Designing an antibody Fv against a Caulobacter pentapeptide repeat protein

The target is a pentapeptide repeat-containing protein from Caulobacter, or possibly one domain of it.

Target sequence: MDAQITESQLLARYRRGERVFSNLDIVADGSDALESAVLDGVEMRGCCLAVSLRGTSLRRSGMRCNLKTCDFTGADLTGADFRDAALCATTFKGAKMEGARFAGAFFHSYSLADGETPDW

The starting binder is an antibody Fv with a heavy and a light chain: VH: EVQLVESGGGVVQPGGSLRLSCAASGFTFSDYEMSWIRQAPGKGLEWVSGIDGRRGRAYYRDSVKGRFTISRDNSRKTLYLQMNSLRAEDTAVYYCARIFDTRDYDGGFDYWGQGTTVTVSS VL: DIVMTQTPLSLPVTPGEPASISCRSNQDLIRFGRDSYLEWYLQKPGQSPRLLIYKASDRFSGVPDRFSGSGAGTDFTLRISRVEAEDVGVYYCMQSYKGPHTFGQGTKVDIK

In silico complex, binder last:
């Protein structure tokens, strides 16, 4: 049974120094606390996120998890790892994706190839 | 209510062509991947082809690649399957199906049409 | 391609008794360490298939609670706790882990 935390709780734990989050459902609480926040180096292991990450810094993060419905508009994803992630109903408009990896990330029947990045 | 209605099936000789249509209603068509799934007489289900809703990227099982073309017209809410160079083994009921898409899962097919029959015989 | 193998292929049943169908994948269907991308369908005589179970164990809307799915990874079971006459038909498992999506051979459930 996966524990659920809010976007505000995630940010508070990150600011206290936590970097690895495992088997959590991370949900919106209406605050948009993660928008434009710094979450560099965060590692999401077996998590399910359904939050806005507009303008969020996620440099070198590990995002190999369920990201369905997340909004990455304007996010900094430099060097982030999205391999095998679920990307249905996401958006990446204006995101920085230098060095980001998406091989095997998917939505519905489509899987991204090595070197391919989202163009939605 | 979600509805999917196939048409365009018929009898055709080997090497011939047919175009199948699937009229969709009751949902935002462009948000959903659509697939064709077939069933030969007395046999099981076989996925044939799928097409992404927004970008129109098409996917095919190997045995139909190069002979079949899936397409969609989002303004008409219609899915198509152009079948060329038909073979006896393509004889089947062809179903139109919509991807099952939930908050945290996108897999399987939640709504199916009633099917249209394609018979390839001499 | 991921191969899905169903057993048994034919399952005669007595109404009111339980029934079970096995589905085995030749590859692990788990994503994110917790979700198995497996579906179960029923095709009643003369009808198109209908979705029963998704994510290996979750019932689709409107499916009676006598149907349950279990298993993870490579081994899956569909269970009918008390078979009713309307449950006659062919049951298919399908992997939705990656394309091309592939079905088991089907299990024909029929009244003895």
């Amino acid at each position: 049974m996966d524990a659920q935390i809010t976007e505000s709780q995630l940010l508070a734990r990150y600011r206290r120094g936590e970097r690895v989050f495992s088997n959590l459902d991370i949900v919106a609480d209406g605050s948009d606390a993660l928008e434009s926040a710094v979450l560099d180096g965060v590692e999401m292991r077996g998590c399910c996120l359904a939050v806005s990450l507009r303008g969020t810094s996620l440099r070198r993060s590990g995002m190999r998890c369920n990201l369905k419905t997340c909004d990455f508009t304007g996010a900094d994803l430099t060097g982030a790892d999205f391999r095998d992630a679920a990307l249905c109903a996401t958006t990446f408009k204006g995101a920085k994706m230098e060095g980001a990896r998406f091989a095997g990330a998917f939505f519905h029947s489509y899987s991204l190839a090595d070197g391919e990045t989202p163009d939605w | 209510e979600v509805q999917l209605v196939e048409s365009g099936g018929g009898v055709v000789q080997p090497g011939g062509s047919l175009r199948l249509s699937c009229a969709a209603s009751g949902f935002t068509f462009s948000d959903y991947e659509m697939s064709w799934i077939r069933q030969a007489p007395g046999k099981g289900l076989e996925w044939v082809s799928g097409i992404d809703g927004r970008r129109g990227r098409a996917y095919y099982r190997d045995s139909v690649k190069g002979r079949f073309t899936i397409s969609r017209d989002n303004s008409r809410k219609t899915l198509y399957l152009q079948m060329n160079s038909l073979r006896a083994e393509d004889t089947a009921v062809y179903y139109c199906a919509r991807i099952f898409d939930t908050r945290d899962y996108d897999g399987g097919f939640d709504y199916w049409g009633q099917g249209t029959t394609v018979t390839v015989s001499s | 391609d991921i191969v899905m193998t169903q057993t048994p292929l034919s399952l005669p049943v007595t109404p009111g008794e339980p029934a079970s169908i096995s589905c085995r994948s030749n590859q692990d269907l788990i994503r994110f360490g917790r979700d198995s991308y497996l579906e179960w369908y029923l095709q009643k005589p003369g009808q198109s298939p209908r979705l029963l179970i998704y994510k290996a164990s979750d019932r689709f809307s409107g499916v009676p609670d006598r149907f349950s799915g279990s298993g993870a990874g490579t081994d899956f079971t569909l269970r009918i706790s008390r078979v009713e006459a309307e449950d006659v038909g062919v049951y298919y498992c399908m992997q939705s882990y990656k394309g091309p999506h592939t079905f088991g051979q089907g299990t024909k459930v029929d009244i003895k």

The site spans strands and loops. It includes an aromatic and polar stretch from F106 to Y110, loop residues R64 to N66, K68, D84 to A86 and C88, and the nearby D25, E116, D119 and W120. Binder residues are always marked heavy or light here, and unmarked residues belong to the target. Numbering runs sequentially along each chain.

Every structure and binding outcome below is computed, and none is measured. Each trial edits the baseline, the best design so far, and is compared with it.

1. Is the interaction with the target likely to be reinforced by heavy D101F together with light R34A? No, it is likely undermined, and neither edit is kept. Heavy D101, in CDR-H3, forms a salt bridge with K68 and a hydrogen bond to H108, whereas phenylalanine only grazes them. Light R34, in CDR-L1, pairs with the acidic D2 and D25, while alanine holds no lasting contact. Heavy D106 also loses touch with C88. Removing charge pairs may explain the decline, but the trial cannot divide the cost between the edits.

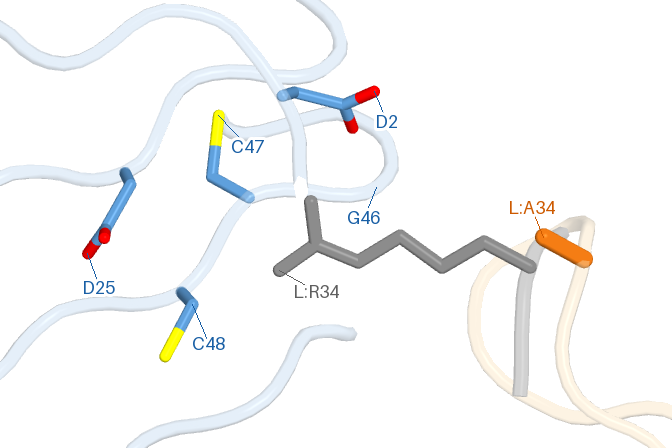
Light R34A is shown near target D2 and D25, with the old side chain in gray, the new one in orange and target residues in blue. These views use one predicted model apiece and draw its polar contacts as dashes; the text counts only contacts that most of the models share.

2. How would you describe the impact of light Y37R on binding? Negligible, the prediction suggests, so the baseline stands. This CDR-L1 tyrosine rests against F106, and so does arginine, whose long chain and flat tip can plausibly stand in for a ring. Elsewhere, the salt bridge from heavy R55 to D119 disappears with no evident net cost.

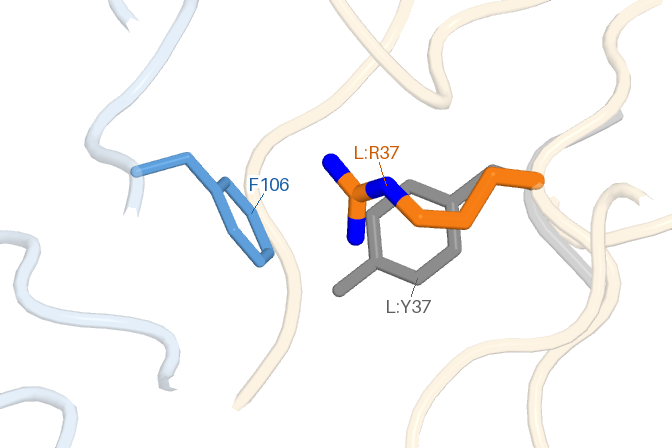
Light Y37R is shown beside target F106.

3. Would ordering light R31W give me a better binder than I have now? No, it is predicted to be a much worse binder, and the edit is dropped. Light R31, also in CDR-L1, lies against F106. Tryptophan might seem a natural partner for that ring, but the variant yields no reliable bound structure, so there are no new contacts to interpret.

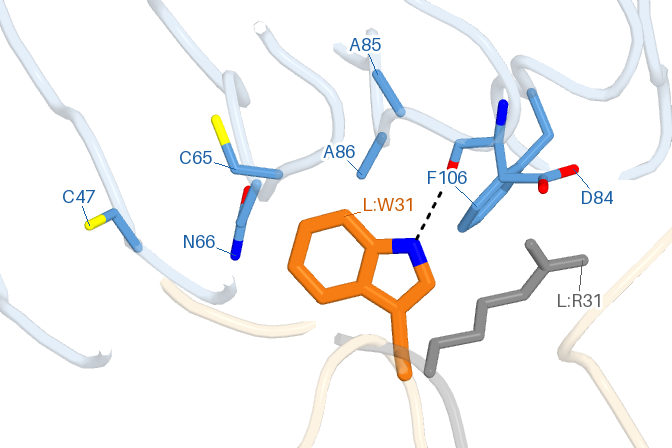
Light R31W is shown with target residues including N66, D84 and F106.

4. Quick sanity check on light R31M: gain, loss, or wash? A large predicted loss, so arginine stays. Methionine is long and flexible like the arginine that meets F106, but it has no charge and its side chain donates no hydrogen bonds. Again the complex cannot be modelled with confidence. A long, greasy side chain alone seems insufficient here.

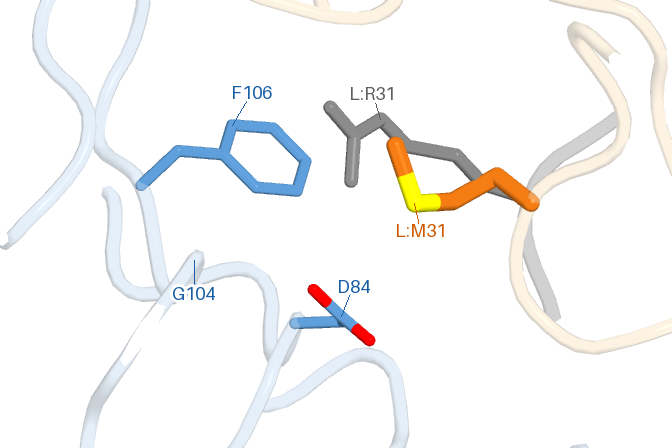
Light R31M is shown near target D84, G104 and F106.

5. Can you give me a call on light R31T: keep, cut, or indifferent? Cut, as predicted binding worsens sharply. The short threonine still touches F106. Heavy W47 gains contact with S109, heavy D106 with K68 and light R34 with G46. However, heavy R55 loses its salt bridge to D119, and heavy D106 its hydrogen bond to the H108 backbone. Touching F106 is apparently only part of what arginine supplies.

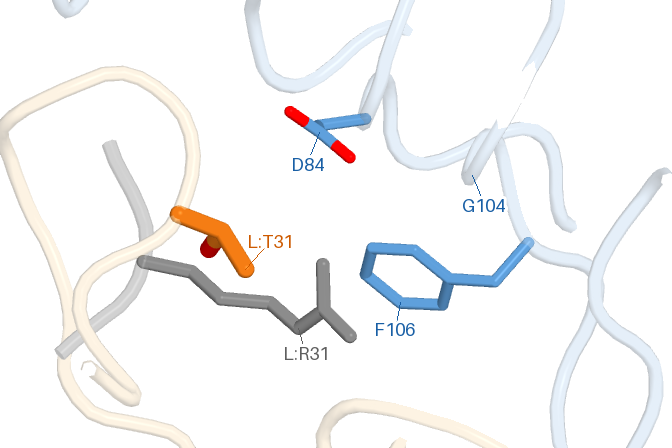
Light R31T is shown near target D84, G104 and F106.

6. Is the heavy D101N variant worse at binding than the baseline? No, they are predicted to be comparable, and aspartate remains. Asparagine has nearly the same shape without the charge. It replaces the K68 salt bridge with a hydrogen bond and gives up the bond to H108, which suggests that a negative charge is dispensable here.

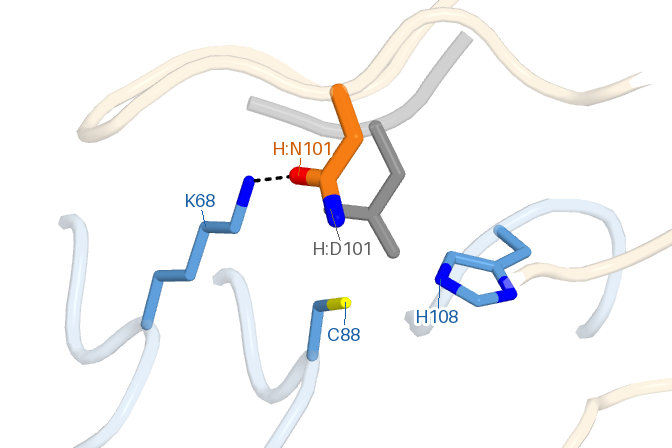
Heavy D101N is shown with target K68, C88 and H108.

7. Is the interaction likely to be reinforced by light H101F? Yes, it is likely reinforced, and this variant becomes the baseline. The CDR-L3 histidine both presses against S109 and forms a hydrogen bond with it. Phenylalanine keeps only the packing. A slightly larger, nonpolar ring may fill this space better and be easier to bury, outweighing the missing bond.

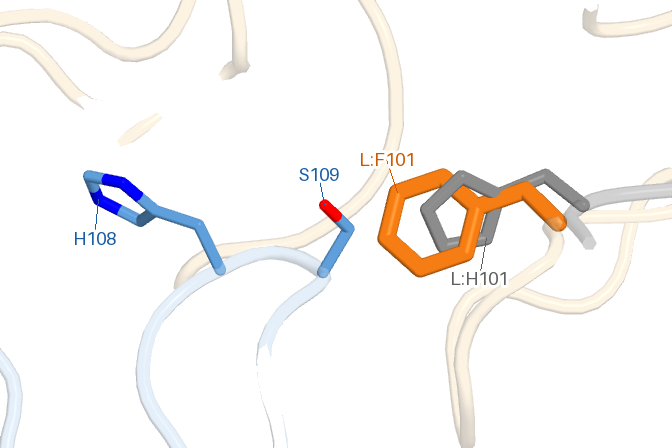
Light H101F is shown beside target H108 and S109.

8. What impact does heavy E33T have on binding? Strongly negative, most likely, so it is discarded. In CDR-H1, heavy E33 lies against H108 and S109 and makes hydrogen bonds to both the side chain and the backbone of S109. Threonine touches and bonds to H108 alone, although heavy Y59 picks up contact with S109. The likely trouble is that threonine is too short to reach the serine.

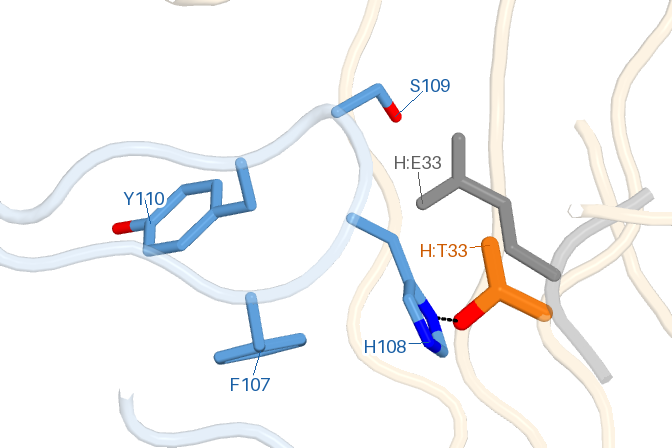
Heavy E33T is shown with target F107, H108, S109 and Y110.

9. Would light R31N give me a better binder? No, a far worse one is predicted, and the baseline holds. In this baseline, light R31 donates a hydrogen bond to the D84 backbone as well as lying against F106. With asparagine, no dependable binding pose emerges. Since aromatic, aliphatic and small polar replacements all fare badly, the position probably needs arginine's combination of reach and a charged, hydrogen-bonding tip.

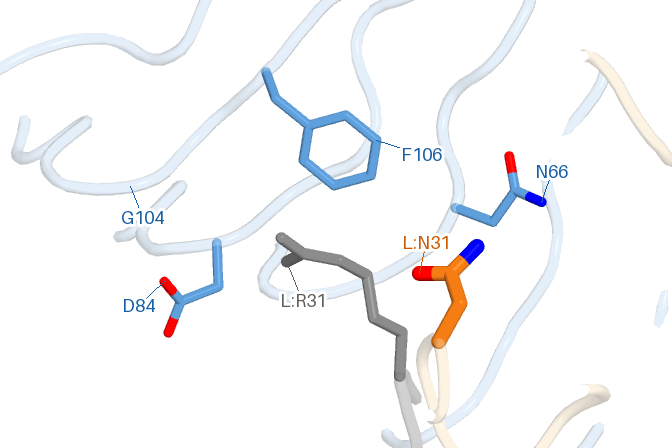
Light R31N is shown near target N66, D84 and F106.

10. Is heavy Y59D a gain, a loss, or a wash? A predicted gain, and it is carried forward. The CDR-H2 tyrosine leans on Y110, while aspartate merely brushes S109. Elsewhere, heavy E33 acquires a hydrogen bond to H108 and heavy D101 loses one. These contacts do not readily explain the improvement.

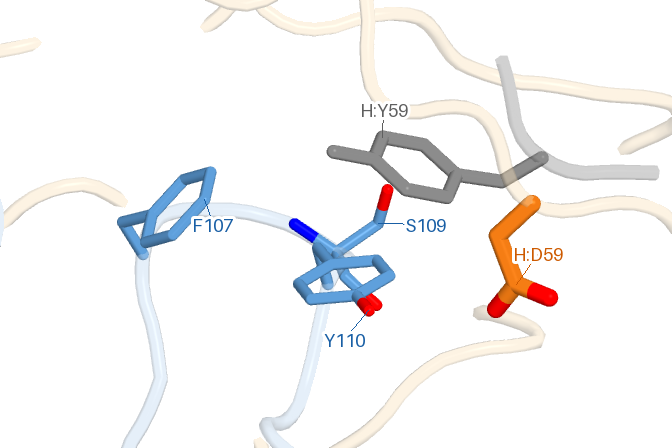
Heavy Y59D is shown near target F107, S109 and Y110.

11. What is the call on heavy D104G: keep, cut, or indifferent? Indifferent, as predicted binding is flat, and the baseline is unchanged. This CDR-H3 residue bonds to N66 through its own backbone, which glycine does too, so the side chain appears to matter little. Heavy W47 gains contact with S109, while heavy D106 loses its bond to the H108 backbone.

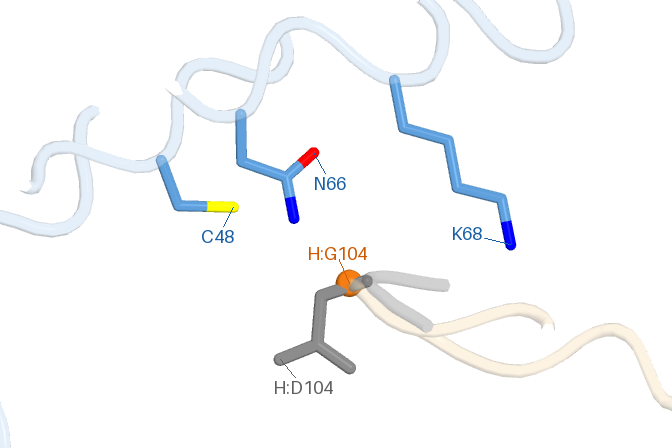
Heavy D104G is shown with target C48, N66 and K68.

12. Is the variant with heavy R55I and heavy G56K worse at binding than the baseline? No, it is predicted to be better, and both CDR-H2 edits are kept. Heavy R55 touches only W120 in this baseline, whereas isoleucine nestles against both F107 and W120. Position 56 makes no stable contact as either glycine or lysine. Heavy W47 now meets S109, and heavy D52 gains a hydrogen bond to H108 as heavy E33 loses one. A hydrophobic side chain against two aromatics is a plausible benefit, but neither edit is tested alone.

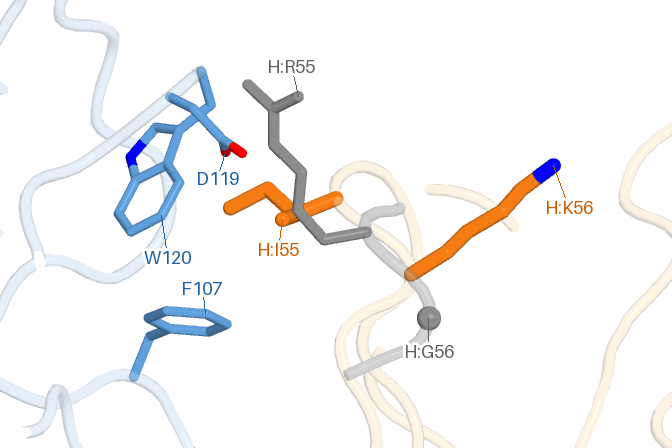
Heavy R55I and heavy G56K are shown near target F107, D119 and W120.

13. Are heavy D52Y and light F32L together likely to reinforce the interaction? No, they likely undermine it severely, and both are dropped. In CDR-H2, heavy D52 touches F107 and bonds to H108. Tyrosine loses that bond but packs against F107, H108 and Y110 and bonds to S109 and the Y110 backbone. In CDR-L1, light F32 covers R64, C65, N66, A85, A86 and F106. Leucine adds D84 but lets go of R64, A86 and F106. Losing the broad ring may be costly, or tyrosine may crowd its neighbors, and the trial cannot separate these possibilities.

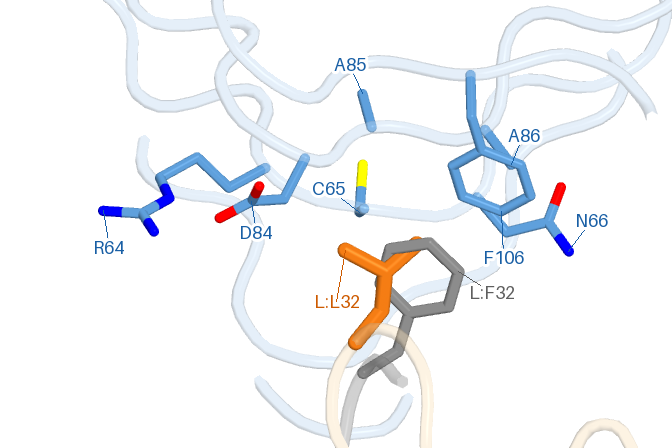
Light F32L is shown with target residues including R64, N66, A86 and F106.

14. How would you describe the impact of heavy E33R? Negligible, most likely, so glutamate stays. Despite the reversed charge, arginine still lies against H108 and bonds to S109, losing only the bond to its backbone. Heavy D59 gains a hydrogen bond to S109 and heavy R57 one to Y110, while heavy D52 loses its bond to H108. Alongside the threonine result, this suggests that reaching S109 matters more than charge.

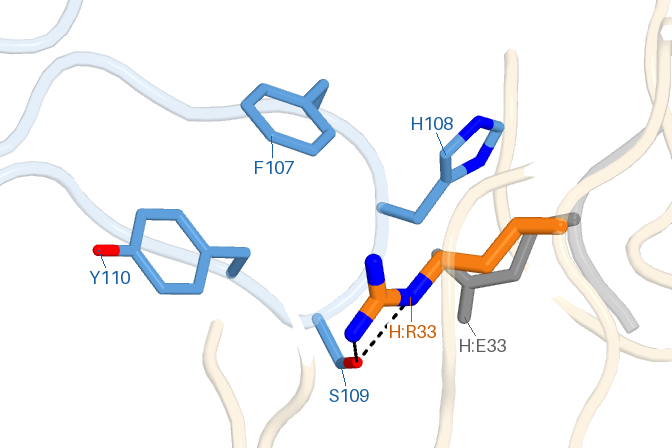
Heavy E33R is shown with target F107, H108, S109 and Y110.

15. Would ordering heavy D101W give me a better binder? No, an equivalent one is predicted, and the baseline is retained. Tryptophan trades the K68 salt bridge for packing against C88, A89 and H108. Heavy D106 takes over the pairing with K68 and leaves C88, and heavy D52 loses its bond to H108. The exchange of roles may explain the even result. It also hints that light R34A contributes to the decline in trial 1, though that remains untested.

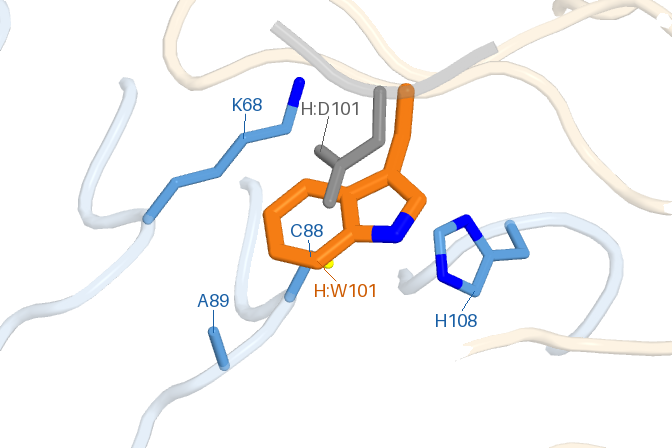
Heavy D101W is shown with target K68, C88, A89 and H108.

The best design overall is that of trial 12, carrying light H101F and heavy Y59D, R55I and G56K. It is predicted to bind far better than the start, with a confidently modelled interface.

Final sequence: VH: EVQLVESGGGVVQPGGSLRLSCAASGFTFSDYEMSWIRQAPGKGLEWVSGIDGRIKRADYRDSVKGRFTISRDNSRKTLYLQMNSLRAEDTAVYYCARIFDTRDYDGGFDYWGQGTTVTVSS VL: DIVMTQTPLSLPVTPGEPASISCRSNQDLIRFGRDSYLEWYLQKPGQSPRLLIYKASDRFSGVPDRFSGSGAGTDFTLRISRVEAEDVGVYYCMQSYKGPFTFGQGTKVDIK

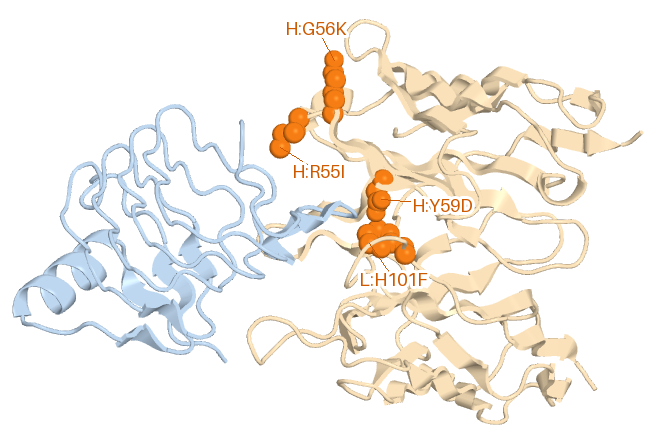
The whole final complex is shown with the target in pale blue, the binder in pale orange and side chains that differ from the start as orange spheres.

What does this target want from a binder? The predictions favor close coverage of F106 to Y110. Around F106, that means arginine at light 31, tyrosine or arginine at light 37, and probably phenylalanine at light 32. Around H108 and S109, they favor a long hydrogen-bonding side chain at heavy 33 and a nonpolar ring at light 101. They also prefer aspartate to tyrosine at heavy 59, and isoleucine against F107 and W120 at heavy 55, judged only together with lysine at heavy 56.

In the final model, the CDR-H3 backbone holds N66 and K68, and heavy D106 bonds to H108. Heavy 101 and 104 tolerate the single edits tried. Around the edges, light R34 and heavy R103 pair with D25, and heavy R57 with E116 and D119. The predictions argue against replacing light R31, shortening heavy 33 to threonine, or making either the heavy D101F and light R34A pair or the heavy D52Y and light F32L pair.